Engineer: The target is the carrier domain of mycosubtilin synthase subunit C from Bacillus subtilis.

Target sequence: APRTELEKILAATWESVLGLERVGVSDHFFELGGDSIKSIQVSSRLYQAGYKFEIKHLFKYPTISELVPYVEPVT

Starting nanobody binder, numbered sequentially along the chain: QVQLVESGGGLVQAGASLRLSCAASGSIDESSDIELGWYRQAPGKQRELVAAIITPGNRINYADSVKGRFTISRDRAKNMVYLQMNSLKPEDTAVYYCNFFEVLDHGYYMSWGQGTQVTVSS

Predicted structure:
Amino acid sequence: APRTELEKILAATWESVLGLERVGVSDHFFELGGDSIKSIQVSSRLYQAGYKFEIKHLFKYPTISELVPYVEPVT
Amino acid sequence: QVQLVESGGGLVQAGASLRLSCAASGSIDESSDIELGWYRQAPGKQRELVAAIITPGNRINYADSVKGRFTISRDRAKNMVYLQMNSLKPEDTAVYYCNFFEVLDHGYYMSWGQGTQVTVSS
Repeated sequence: APRTELEKILAATWESVLGLERVGVSDHFFELGGDSIKSIQVSSRLYQAGYKFEIKHLFKYPTISELVPYVEPVT
Repeated sequence: QVQLVESGGGLVQAGASLRLSCAASGSIDESSDIELGWYRQAPGKQRELVAAIITPGNRINYADSVKGRFTISRDRAKNMVYLQMNSLKPEDTAVYYCNFFEVLDHGYYMSWGQGTQVTVSS
């Protein structure tokens, strides 16, 4: 289950982009059916919500819990 | 830069098989995180994933609608990506695009082929 506000935002974004009802913080983006296009869509939606991350970090750290340290506020 | 050329599309009856081929030219950095895959687009619809190979580790993802019927494979020596499409349905009618995606230090590189038409008649 998501544990922080950022983890909740990430979970909601992944659920929307992947078409899933519930995404846990330990679930693997690409095992859930993610692909390159969906990774771009996640990045775009998070940017609209005021957060950014590099695509390389999603590929290296493909769970929400692993990705969180690399997500930064847009300044 | 990676250039992609698809082939193998055509008109077939429902239940038939087709094999799509994608020839990649240029340099592929196999140490990078990349995706090689197939997407499709029917008229009036958004382009959607069909199948993808995601490296390193050779993870393979399929759209739910094609699982059990389609198989993606890669021949690294020939720089080819294949899509074996069995038990074709009219719903599979679309332009099929080969896709290359490479993760960069900042951003990404993405390349598409021109597409190959697959038409499945009822």

Analyst: Every structure and every effect on binding here is computed, not measured.

Engineer: The first variant changes the binder's CDR3 with Val103Asn and Gly107Trp. Val103 rests against target Ile55, Lys56 and Phe59, and the Gly107 backbone hydrogen-bonds to target Glu54. Tell me if the pair compromises binding.

Analyst: Yes, predicted binding is badly compromised, so the starting design remains the incumbent, our best so far. Asn103 bonds to the backbone of target Lys56 but leaves Phe59, while Trp107 finds no steady partner. Losing nonpolar contact or the glycine's bond could each be responsible.

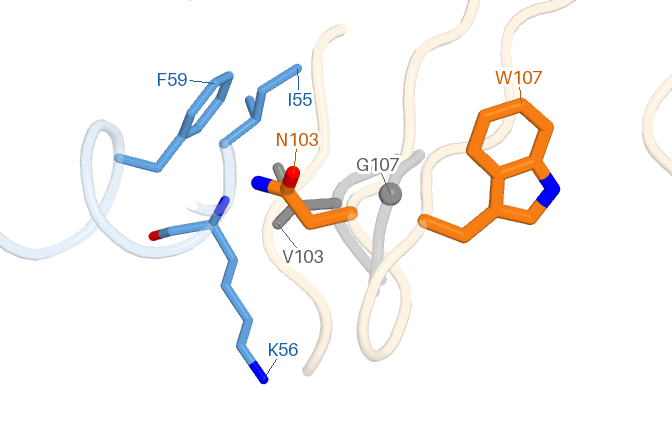
Val103Asn and Gly107Trp near target Ile55, Lys56 and Phe59, with old side chains gray, new ones orange and target residues blue. In every panel, a dashed line is a polar contact in that particular model; the discussion ignores those that don't recur across predictions.

Engineer: Leu36 in CDR1 has no steady target contact, while Ile54 in CDR2 touches target Phe30 and Phe59. Would Leu36Met with Ile54Phe hurt how this binder sticks?

Analyst: No, it's predicted to help, and both changes enter the incumbent. Phe54 keeps both aromatic neighbors and also reaches target Asp35, while Met36 stays off the interface. The larger ring plausibly fills this patch better, though its effect isn't isolated.

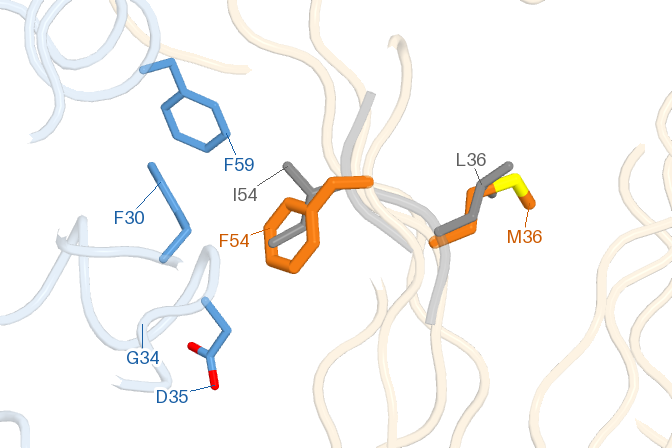
Ile54Phe and Leu36Met, with target Phe30, Gly34, Asp35 and Phe59.

Engineer: Glu35 in CDR1 hydrogen-bonds to the side chain and backbone of target Ser36. Phe101 in CDR3 lies against target Ser36, Ile40, Ile55 and Phe59. How would binding shift with Glu35Thr and Phe101Leu?

Analyst: It's predicted to weaken sharply. Thr35 only grazes the target, Leu101 loses target Ile55 and Phe59, and binder Tyr39 loses its hydrogen bonds to target Asp35 and Ser36. Both replacements may be too small to span the gap.

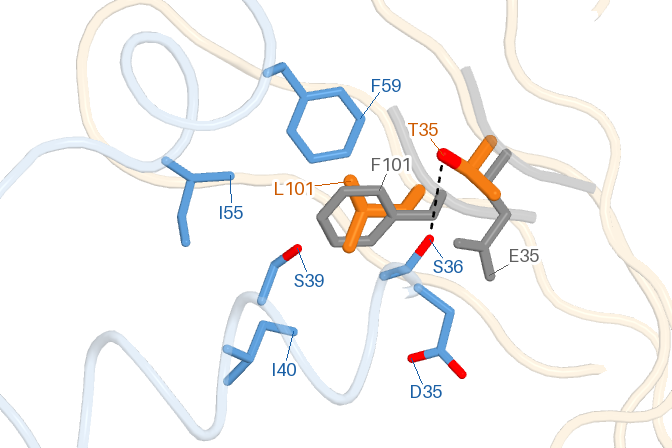
Phe101Leu and Glu35Thr, with target Ser36, Ile40, Ile55 and Phe59.

Engineer: The incumbent's Phe54 touches target Phe30, Asp35 and Phe59. Tell me if Phe54Tyr compromises binding.

Analyst: Yes, modelled binding weakens. Tyr54 retains only target Phe59. Binder Arg59 also loses its salt bridge to target Glu31, and binder Asn61 its bond to the target's Phe30 backbone. Accommodating the added hydroxyl seems to unsettle CDR2.

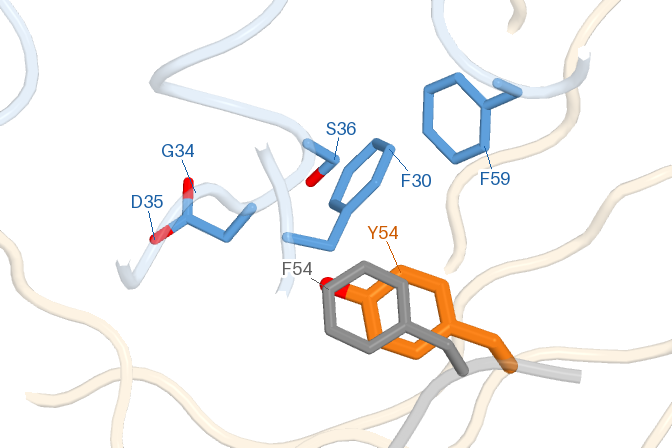
Phe54Tyr, with target Phe30, Asp35 and Phe59.

Engineer: Would Phe54Leu with Tyr108Phe hurt? Phe54 has those same partners, and Tyr108 in CDR3 leans on target Ile40.

Analyst: Yes, it's predicted to hurt. Leu54 touches only target Phe30, whereas Phe108 still meets target Ile40. That suggests leucine covers the aromatic patch less well, but the missing hydroxyl at 108 could also matter.

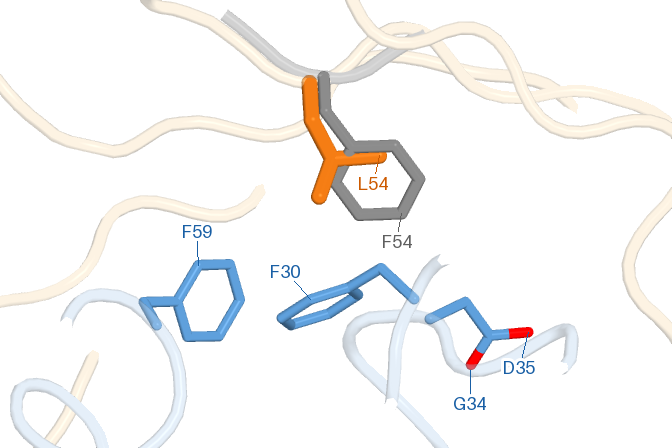
Phe54Leu, with target Phe30, Asp35 and Phe59.

Engineer: How would binding shift with Tyr108Asn and Met110Tyr? Both original CDR3 residues touch target Ile40, and Met110 also meets target Ile37.

Analyst: It's expected to weaken. Asn108 merely brushes target Ile55. Tyr110 keeps target Ile37 and hydrogen-bonds to target Ser36, but neither new residue covers Ile40. The added bond probably doesn't repay that lost hydrophobic contact.

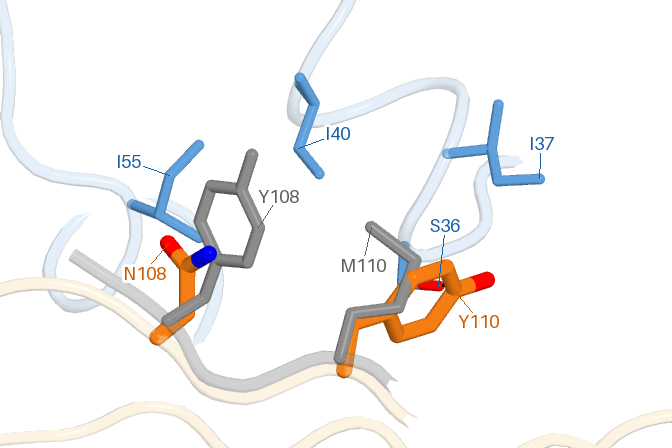
Met110Tyr and Tyr108Asn, with target Ser36, Ile37, Ile40 and Ile55.

Engineer: Binder Glu35 hydrogen-bonds to target Ser36 and, in the starting design, sits near target Asp35. Tell me if Glu35Gln compromises binding.

Analyst: It doesn't; predicted binding strengthens, and Gln35 joins the incumbent. The bonds to target Ser36 survive. Elsewhere, binder Arg59 gains a hydrogen bond to target His28 and loses some contact with target Glu31. Glutamine has glutamate's reach without its charge, so it likely relieves repulsion from target Asp35.

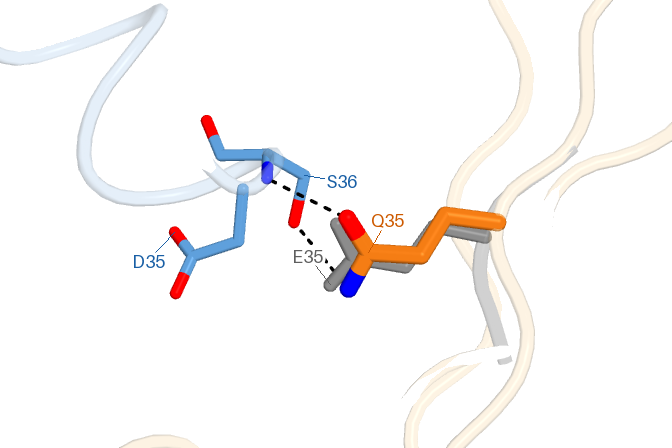
Glu35Gln, with target Asp35 and Ser36.

Engineer: Arg59 in CDR2 now bonds to target His28 and forms a salt bridge with target Glu31, while Tyr108 still touches target Ile40. Would Arg59Gly with Tyr108Thr hurt?

Analyst: Yes, it's predicted to hurt a great deal. Gly59 makes no lasting contact, and Thr108 shifts to target Ile55. Binder Asp105 and His106 also lose their respective links to target Lys56 and Glu54. Removing arginine's polar contacts is a likely cost, though both changes may contribute.

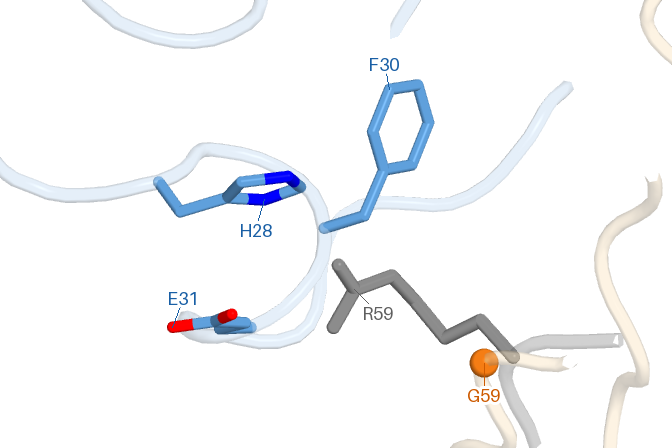
Arg59Gly, with target His28, Phe30 and Glu31.

Engineer: How would binding shift with Tyr108Val alone, replacing the ring that rests on target Ile40?

Analyst: It's predicted to weaken. Val108 touches target Ile55 instead, and binder Phe101 loses its own contact with that residue. Valine is hydrophobic but, like asparagine and threonine here, apparently too short to reach target Ile40.

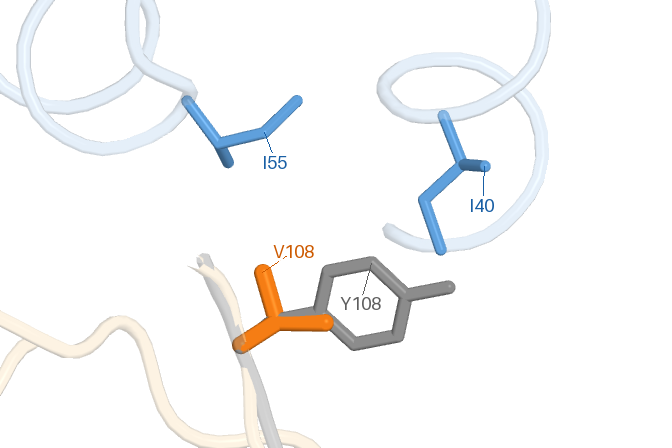
Tyr108Val, with target Ile40 and Ile55.

Engineer: Binder Phe101 and Val103 share target Ile55 and Phe59. The former also meets target Ser36 and Ile40, the latter target Lys56. Tell me if Phe101Met with Val103Phe compromises binding.

Analyst: Yes, severely, according to the prediction. The binder can't be placed reliably on the target, so there are no new contacts to interpret. Reshaping two central side chains may spoil the fit, but that's conjecture.

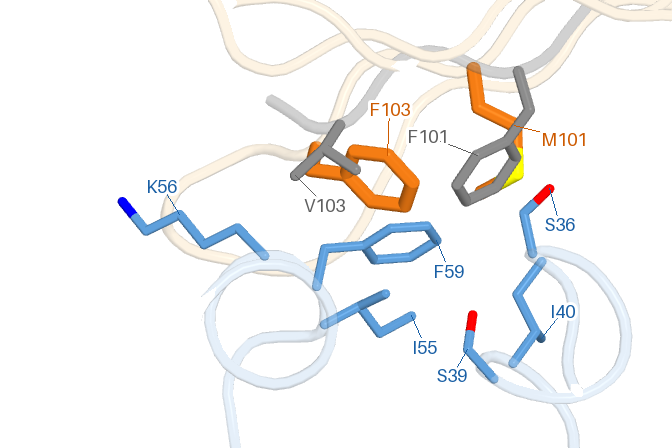
Phe101Met and Val103Phe, with target Ile40, Ile55, Lys56 and Phe59.

Engineer: In CDR3, Leu104 just skims target Lys56, and Asp105 forms a salt bridge with it. Would Leu104Phe with Asp105Tyr hurt?

Analyst: Yes, computed binding weakens. Phe104 remains marginal, while Tyr105 lies against that lysine and bonds to it through its own backbone. The salt bridge is gone, but these contacts don't establish whether lost charge or added bulk is responsible.

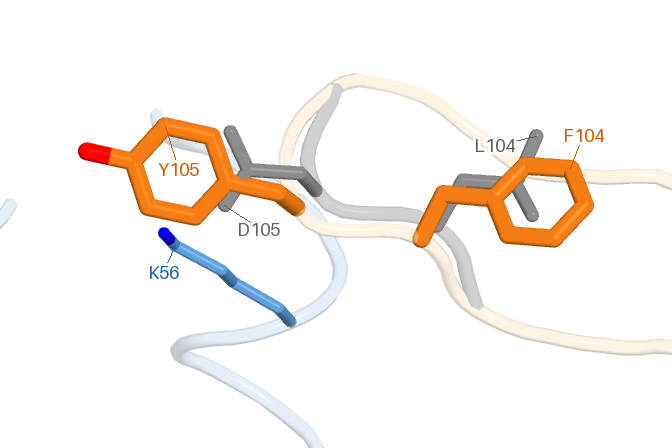
Asp105Tyr and Leu104Phe, with target Lys56.

Engineer: Asp33 in CDR1 touches target Phe59, and the incumbent's Phe54 now sits against target Phe30 and Phe59. How would binding shift with Asp33Gly and Phe54Tyr?

Analyst: It's expected to fall steeply. Gly33 has no stable contact, and Tyr54 again loses target Phe30. Tyrosine was unfavorable alone, and removing the side chain at 33 probably uncovers more of the same aromatic patch.

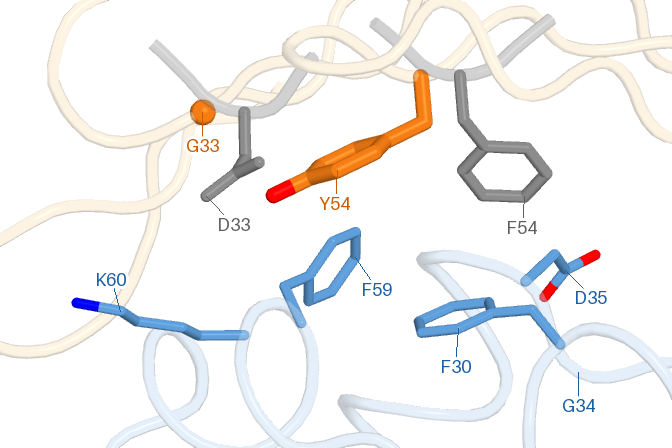
Phe54Tyr and Asp33Gly, with target Phe30, Phe59 and Lys60.

Engineer: Tell me if Asp105Gln compromises binding, given the aspartate's salt bridge to target Lys56.

Analyst: No, predicted binding is about the same, and the incumbent keeps Asp105. Gln105 hydrogen-bonds to that lysine, suggesting that a neutral polar partner can stand in for the charged one.

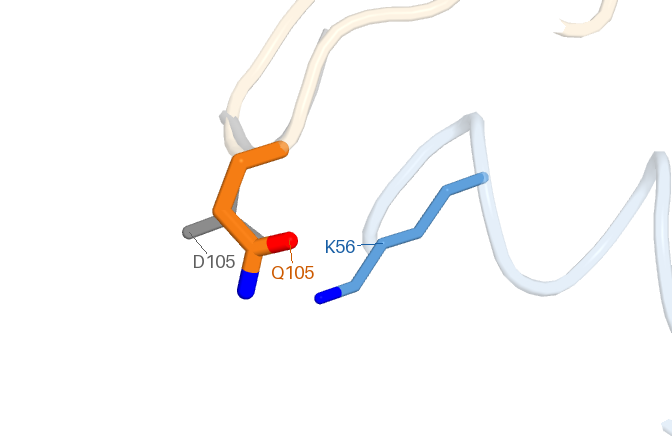
Asp105Gln, with target Lys56.

Engineer: Would Phe101Trp with Asp105Gly hurt? Phe101 contacts target Ser36, Ile40, Ile55 and Phe59, and Asp105 pairs with target Lys56.

Analyst: Yes, a large loss is predicted. Trp101 trades target Ile40 for Ser39, and Gly105 hardly reaches target Glu54 and Lys56. The bigger ring may fit poorly and glycine may loosen the loop, but their effects can't be separated.

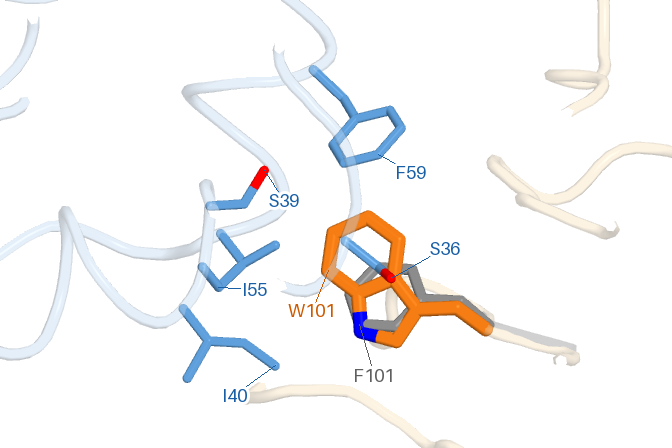
Phe101Trp, with target Ser36, Ser39, Ile40, Ile55 and Phe59.

Engineer: How would binding shift with Phe54Tyr and Asp105Trp? Phe54 meets target Phe30 and Phe59, and Asp105 has its bridge to target Lys56.

Analyst: It's predicted to weaken greatly. This time Tyr54 keeps both rings and bonds to the backbone of target Gly34, but binder Arg59 loses its links to target His28 and Glu31. Trp105 holds target Lys56 only through a backbone bond. The hydroxyl may again be costing CDR2 contacts, with tryptophan possibly adding to the loss.

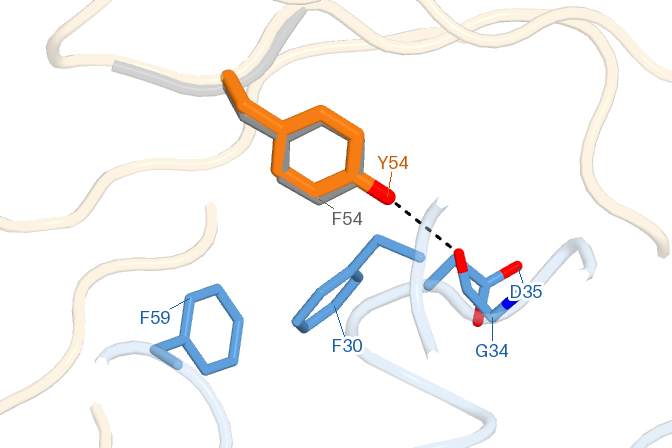
Phe54Tyr, with target Phe30, Gly34 and Phe59.

Engineer: Asp105Asn replaces the charged partner of target Lys56 with an amide of similar size. Tell me if that compromises binding.

Analyst: No, modelled binding is essentially unchanged, and the incumbent stays. Asn105 bonds to the lysine through both side chain and backbone, although binder Arg59 loses target His28. Again, the charge at 105 looks dispensable.

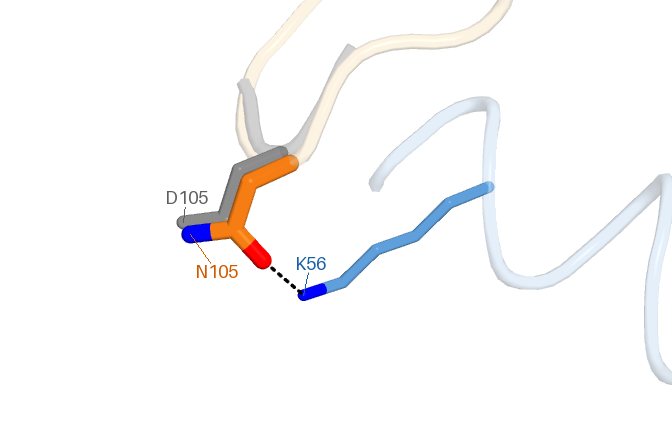
Asp105Asn, with target Lys56.

Engineer: Thr55 in CDR2 has no steady target contact, and Asn99 in CDR3 scarcely reaches target Ser36. Would Thr55Ser with Asn99Glu hurt?

Analyst: No, it's predicted to help, and both enter the incumbent. Glu99 hydrogen-bonds to target Ser36, while Ser55 remains without a partner. Binder Gln35 settles against target Asp35 and binder His106 against target Glu54, though binder Met110 leaves target Ile37. Glutamate's extra reach is a plausible explanation, but neither change is tested alone.

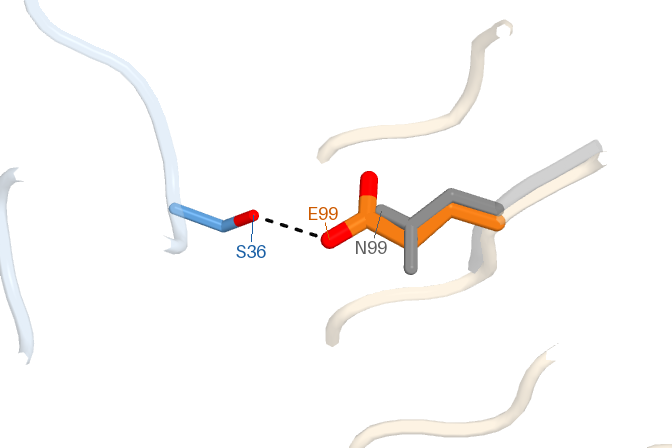
Asn99Glu, with target Ser36.

Engineer: Which design comes out best overall?

Analyst: This incumbent, carrying Glu35Gln, Leu36Met, Ile54Phe, Thr55Ser and Asn99Glu. Its predicted binding is far better than the starting design's, and its interface is modelled with confidence.

Final sequence: QVQLVESGGGLVQAGASLRLSCAASGSIDESSDIQMGWYRQAPGKQRELVAAIFSPGNRINYADSVKGRFTISRDRAKNMVYLQMNSLKPEDTAVYYCEFFEVLDHGYYMSWGQGTQVTVSS

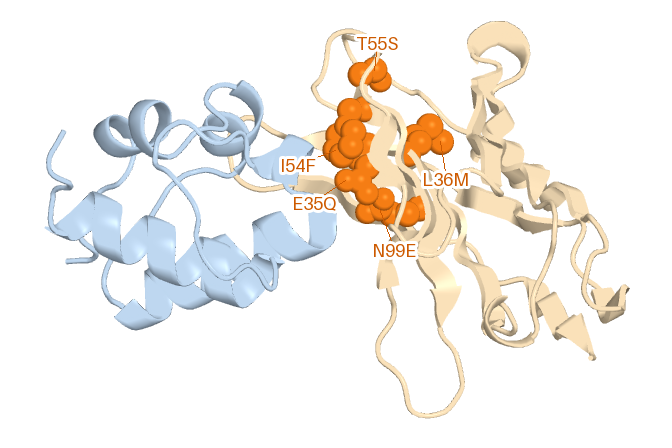
The whole final complex, with the target pale blue, the binder pale orange and side chains that differ from the start as orange spheres.

Engineer: What does this target want from a binder?

Analyst: The predictions favor well-fitted nonpolar cover: binder Phe54 on target Phe30 and Phe59, Phe101 on target Ser36 and Phe59, Val103 on target Ile55, Lys56 and Phe59, and Tyr108 reaching target Ile40.

Around target Asp35 and Ser36, they favor long hydrogen-bonding side chains: the binder's neutral Gln35, framework Tyr39 and probably Glu99, so the penalty for negative charge seems local to position 35. They also favor keeping binder Arg59 opposite target Glu31, and binder His106 and Gly107 bonded to target Glu54. Binder position 105 accepts aspartate, asparagine or glutamine beside target Lys56.

They disfavor tyrosine at binder position 54 and short side chains at 108. On evidence from paired changes only, they also discourage leucine at 54, threonine at 35, replacing Phe101 or Val103, glycine at 33, 59 or 105, and bulky rings at 105 or 107. Here, a new hydrogen bond seldom appears to make up for lost hydrophobic contact.